Client: The target is protein adenylyltransferase: MMKFNEIKQMLAEHKQELKDKFRVKEIGVFGSYIRGKETEKSDVDMLVEFYGPPGWEFIDLEDYLSNLIGVKVDLVMKTALKPRIGKHILREVQYI

The starting minibinder is: SKKELRKLRKKERIIRRYLKRAEEDDDDDDDDDEARRRRRRPYNFLMRLYIELQPMIAIALANQ

Predicted complex (target, then binder):
């Protein structure tokens, strides 16, 4: 099972491809993997912002990241965060 | 081809997962009509993609 530091390194190594192929402006990890409370069944929660409104990039990005990491990736768009719950995510997220 | 159909079905499963999550998200604390519309706007594209996907799947099935 991959740990947060390994996920972070993997994402950093592919950062240019994320920008070029999927138009990712910003991406970070939050949730159980940041807090060290992940289990073998835990998804990797990622907060993402695109350079413009997404389309197929959103779907293709999740699939790409899940295959890259080897664990199911859950994407949350930064622009869709709810005000109260979003504050908690924004405090803990670690951007790549 | 079978490979193309498998790719399209995978995309469909991903879309359905996010649509289901959006439906389960029930937070009325700060809802007014304008705030509700603004929050839904980022996810409106998911239904459009789902609809666009169906004829693509049908074509892939016909070519199988």

Consultant: All structures and outcomes here are computed predictions, not measurements.

Client: What do K7Q and Y18H do together in the binder?

Consultant: This mutant is predicted to bind more tightly and becomes the running best. In helix 1, His18 keeps Tyr18's contact with target Phe58 and hydrogen bond to Glu62, but lets go of Leu75. Gln7 grazes target Asp63, whereas Lys7 has no steady partner. Neither swap can be credited alone.

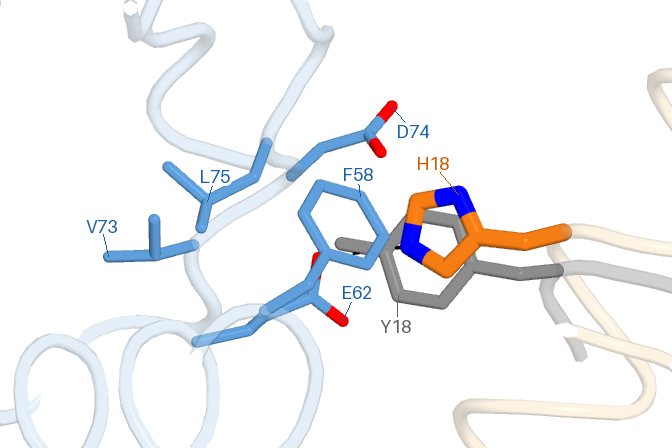
Y18H near target Phe58, Glu62 and Leu75, with the old side chain gray, the new one orange and target residues blue. These views use one predicted model apiece and draw its polar contacts as dashes; the text follows the consensus of the predictions, so the two can differ.

Client: And H18E at that same position?

Consultant: A large predicted loss. The mutant cannot be placed reliably on the target. Histidine hydrogen-bonds to target Glu62, so a glutamate there probably meets repulsion instead.

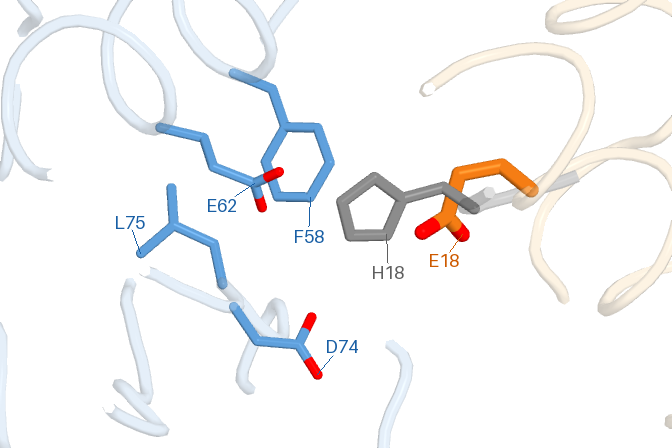
H18E laid onto the earlier pose, near target Phe58 and Glu62.

Client: What about Q7L with K11Y?

Consultant: The pair is strongly disfavored by the calculation. Leu7 has no steady contact, while Tyr11 trades lysine's salt bridge with target Asp60 for a hydrogen bond and lies against Ile59, Asp60 and Asp63. The ring may suit this acidic patch poorly, but either swap could be responsible.

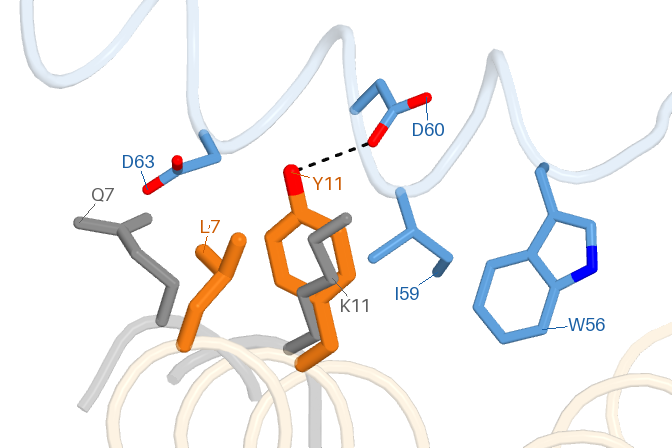
K11Y and Q7L beside target Ile59, Asp60 and Asp63.

Client: How does D28G fare in the binder's loop?

Consultant: Predicted binding hardly changes, so Asp28 stays. Glycine gives up a salt bridge to target Lys82, which suggests that this pairing is dispensable.

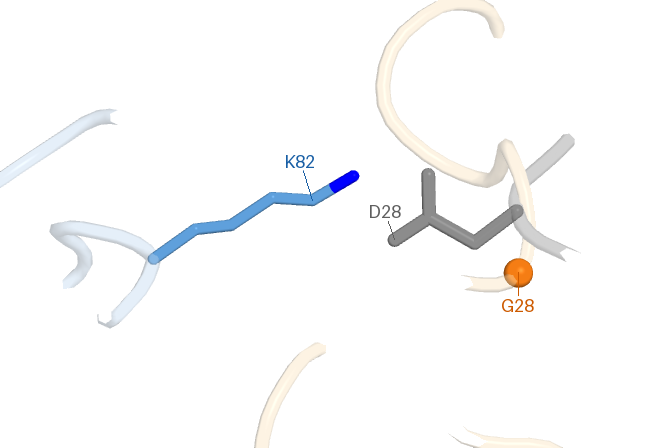
D28G near target Lys82.

Client: What happens with L53R in helix 2?

Consultant: It is expected to hurt badly. Leu53 rests against target Trp56, and with arginine no reliable binding arrangement emerges. A long, charged side chain may be hard to accommodate at this nonpolar contact.

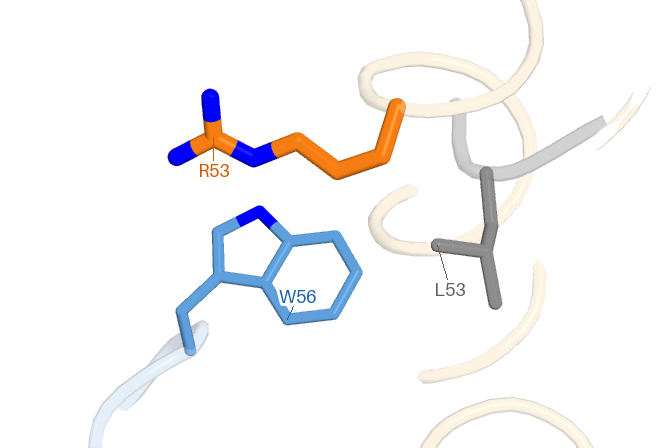
L53R laid onto the earlier pose, beside target Trp56.

Client: And R17M, back in helix 1?

Consultant: This mutant is predicted to bind much more weakly. Arg17 forms salt bridges with target Glu62 and Asp74, while methionine only brushes Glu62 and Lys72. Those bridges apparently outweigh the cost of sitting near the target's positive Lys72.

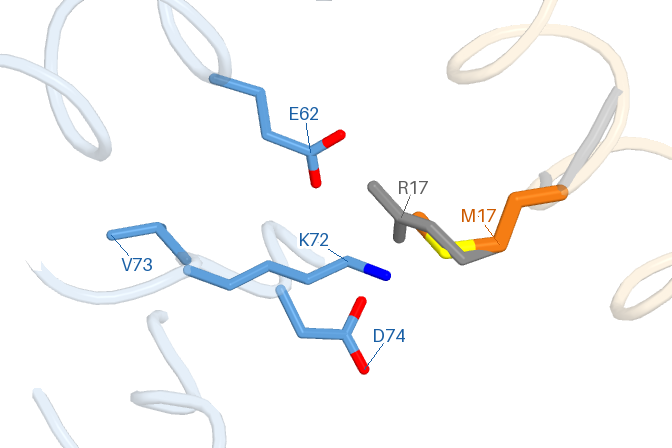
R17M among target Glu62, Lys72 and Asp74.

Client: What does R21V do?

Consultant: It is predicted to impair binding. Arg21 also pairs with target Asp74, whereas the short, uncharged valine makes no steady contact. The missing charge pair is the likely cause.

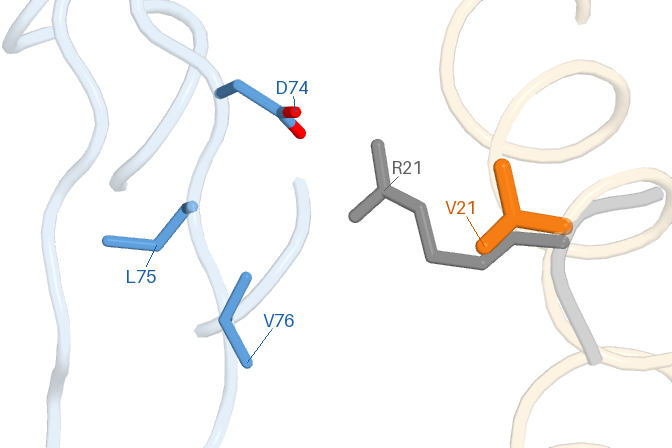
R21V near target Asp74, Leu75 and Val76.

Client: How about F45M in helix 2?

Consultant: A predicted gain, and it joins the running best. Methionine touches the same target residues as phenylalanine: Pro54, Gly55, Phe58 and Met77. Its flexible chain may fit this nonpolar surface better, though the contacts alone do not show why. Binder Arg39 also loses a close approach to the like-charged target Lys82.

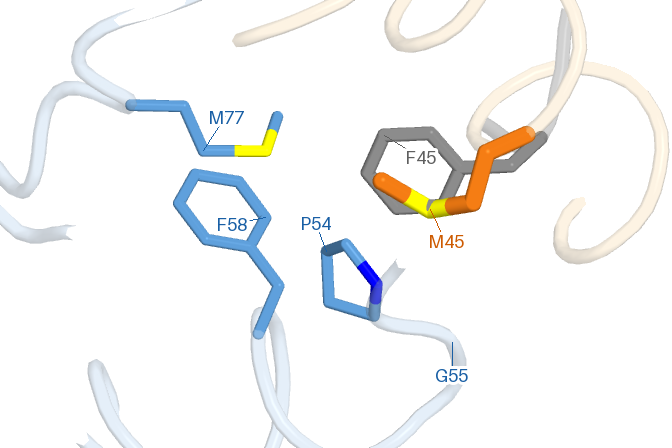
F45M against target Pro54, Gly55, Phe58 and Met77.

Client: What comes of I14M in helix 1?

Consultant: Binding is predicted to stay about the same, and Ile14 remains. Methionine keeps target Ile59 and Asp63 and adds Glu62, but binder Lys10 loses its packing against Asp63, perhaps offsetting the addition.

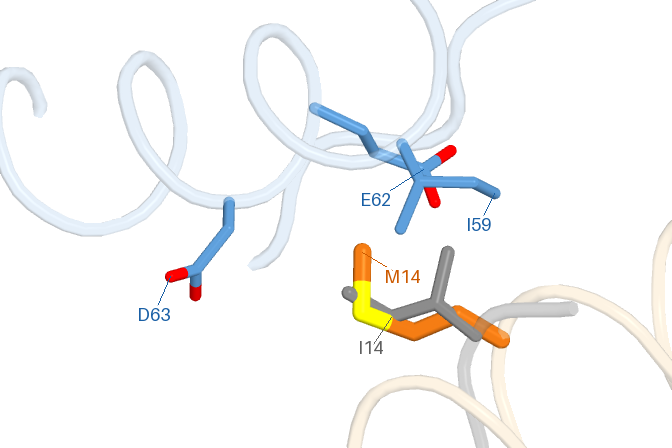
I14M beside target Ile59, Glu62 and Asp63.

Client: And R38G in helix 2?

Consultant: The calculation disfavors it. Arg38 only skims target Thr79; with glycine the binder shifts, and that position lightly meets target Lys82 and Ile85. So faint an original contact explains little, but glycine may loosen the helix.

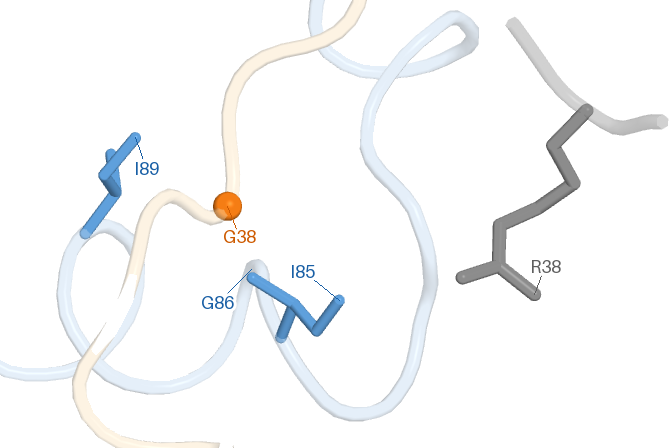
R38G with the old binder laid onto the new pose, near target Ile85, Gly86 and Ile89.

Client: What does I14Y give?

Consultant: A large predicted loss. Tyrosine keeps target Ile59 but exchanges Asp63 for Glu62, and binder Asp25 stops resting against target Lys82. Since methionine is tolerated here, the bulky, rigid ring is a plausible culprit.

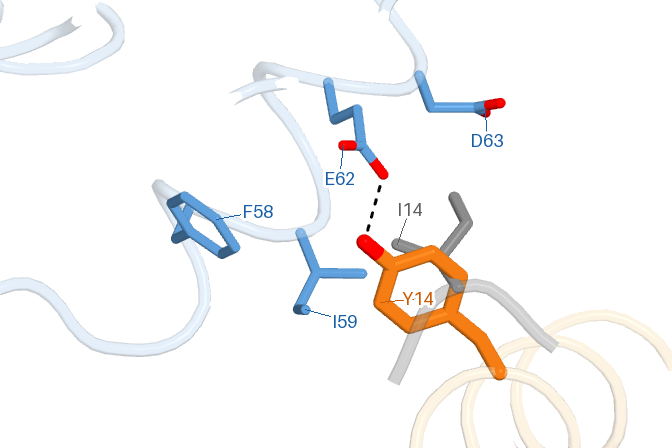
I14Y near target Phe58, Ile59, Glu62 and Asp63.

Client: How does P42F fare in helix 2?

Consultant: It is predicted to improve binding and enters the running best. Phenylalanine retains proline's contacts with target Met77 and Ala80 and also reaches Phe58, probably covering this hydrophobic patch more fully. New hydrogen bonds link binder Lys10 to target Asn67 and binder Arg38 to the backbone of target Thr79. Meanwhile, binder Met45 and Leu46 lose touch with target Met77 and Phe58, respectively.

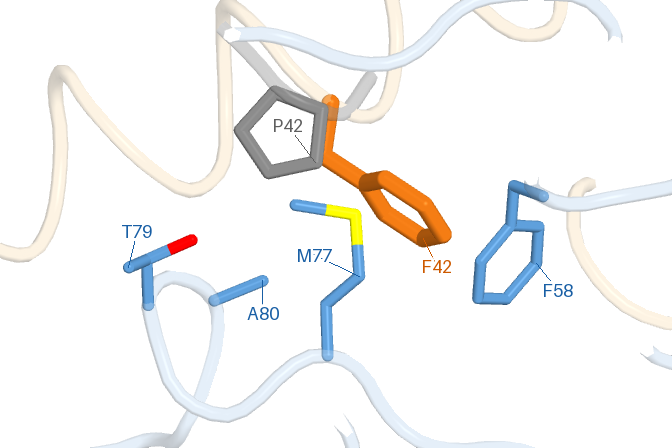
P42F against target Phe58, Met77 and Ala80.

Client: What about D30E in the loop?

Consultant: The calculation is essentially indifferent, so the swap is not kept. The longer glutamate reaches target Pro83, where aspartate has no steady contact, but that touch seems to add little.

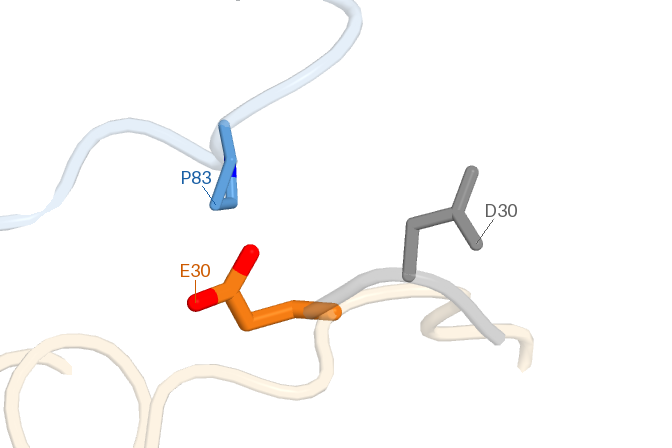
D30E beside target Pro83.

Client: And L53A?

Consultant: It is expected neither to help nor to hurt, and Leu53 stays. Alanine still touches target Trp56. The trouble with arginine therefore probably comes from its charge or length, rather than from losing leucine.

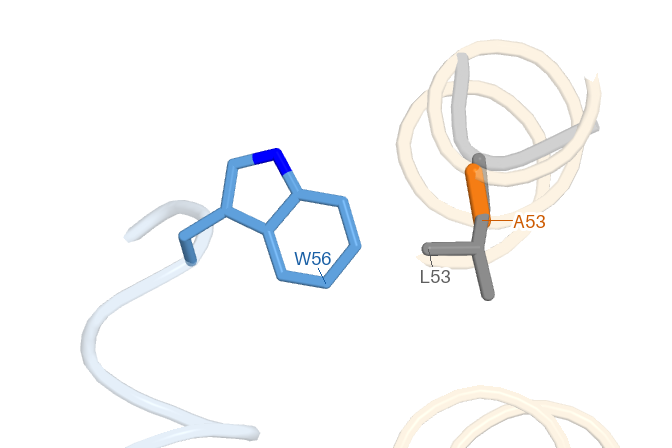
L53A beside target Trp56.

Client: What does I14M do now that the binder has Phe42?

Consultant: Again there is no clear predicted change, so isoleucine is retained. Methionine adds target Glu62 as before, while binder Lys10 loses its packing with target Asp63 and its hydrogen bond to Asn67. The contacts appear to be redistributed with no net benefit.

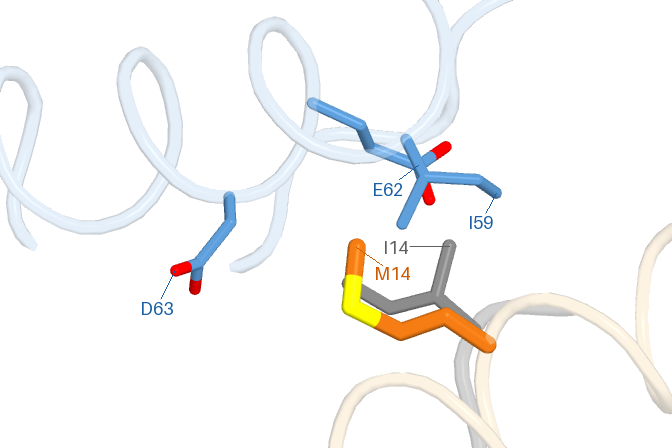
I14M near target Ile59, Glu62 and Asp63.

Client: How about K11L?

Consultant: Predicted binding is about level, and Lys11 stays. Leucine gives up the salt bridge to target Asp60 but keeps Ile59 and adds Asp63, to which binder Gln7 now hydrogen-bonds. The bridge thus looks replaceable, and its loss alone is unlikely to explain the result for Q7L with K11Y.

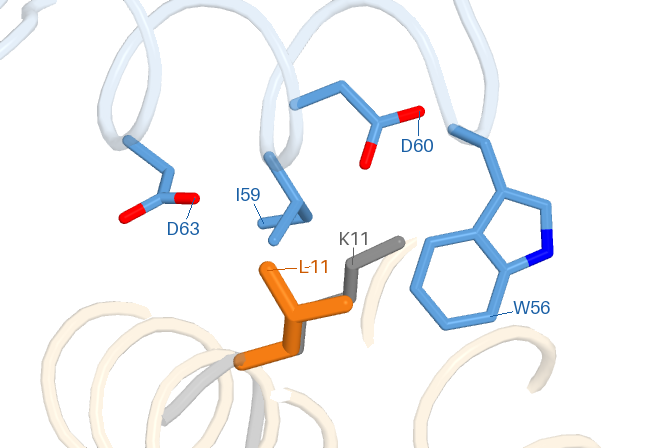
K11L near target Ile59, Asp60 and Asp63.

Client: And K20R in helix 1?

Consultant: It is neutral in the calculation, leaving the running best unchanged. Neither lysine nor arginine makes steady contact with the target, and the charge is conserved.

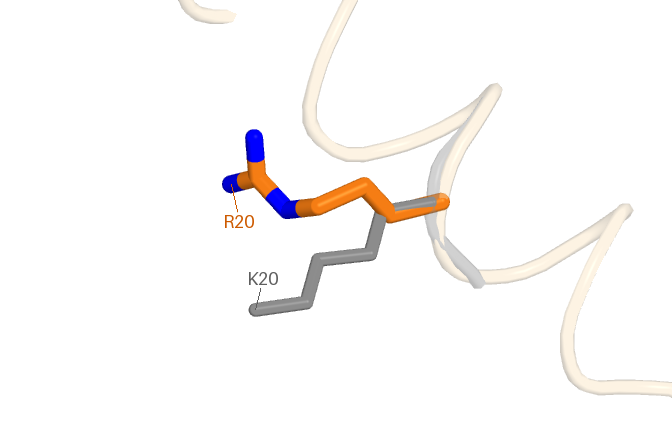
K20R, with no target residue close enough to be drawn.

Client: Which design comes out best overall?

Consultant: The one carrying K7Q, Y18H, P42F and F45M. It is predicted to bind far more tightly than the start, with a confidently modelled interface. Its sequence is: SKKELRQLRKKERIIRRHLKRAEEDDDDDDDDDEARRRRRRFYNMLMRLYIELQPMIAIALANQ

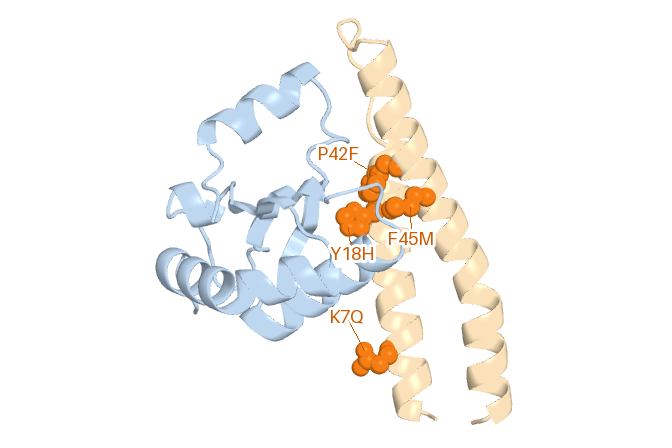
The whole final complex, with the target pale blue, the binder pale orange and the side chains that differ from the start as orange spheres.

Client: So what does this target want from a binder?

Consultant: The predictions favor nonpolar coverage next to matched charges. On helix 2, they prefer an aromatic Phe42 over target Phe58, Met77 and Ala80, and a flexible Met45 over Pro54, Gly55 and Phe58. Binder Ile15 and Leu49 cover target Trp56 and Ile59, though no swap tests them. Position 53 accepts leucine or alanine, and position 14 isoleucine or methionine.

On helix 1, the predictions favor Arg17 facing target Glu62 and Asp74, and Arg21 facing Asp74. His18 hydrogen-bonds to target Glu62, though its advantage over tyrosine is seen only alongside Gln7. Position 11 takes lysine or leucine, and the loop swaps at 28 and 30 matter little.

They disfavor an acid at binder position 18, tyrosine at 14, arginine at 53, glycine at 38, Leu7 combined with Tyr11, and nonpolar replacements for Arg17 or Arg21.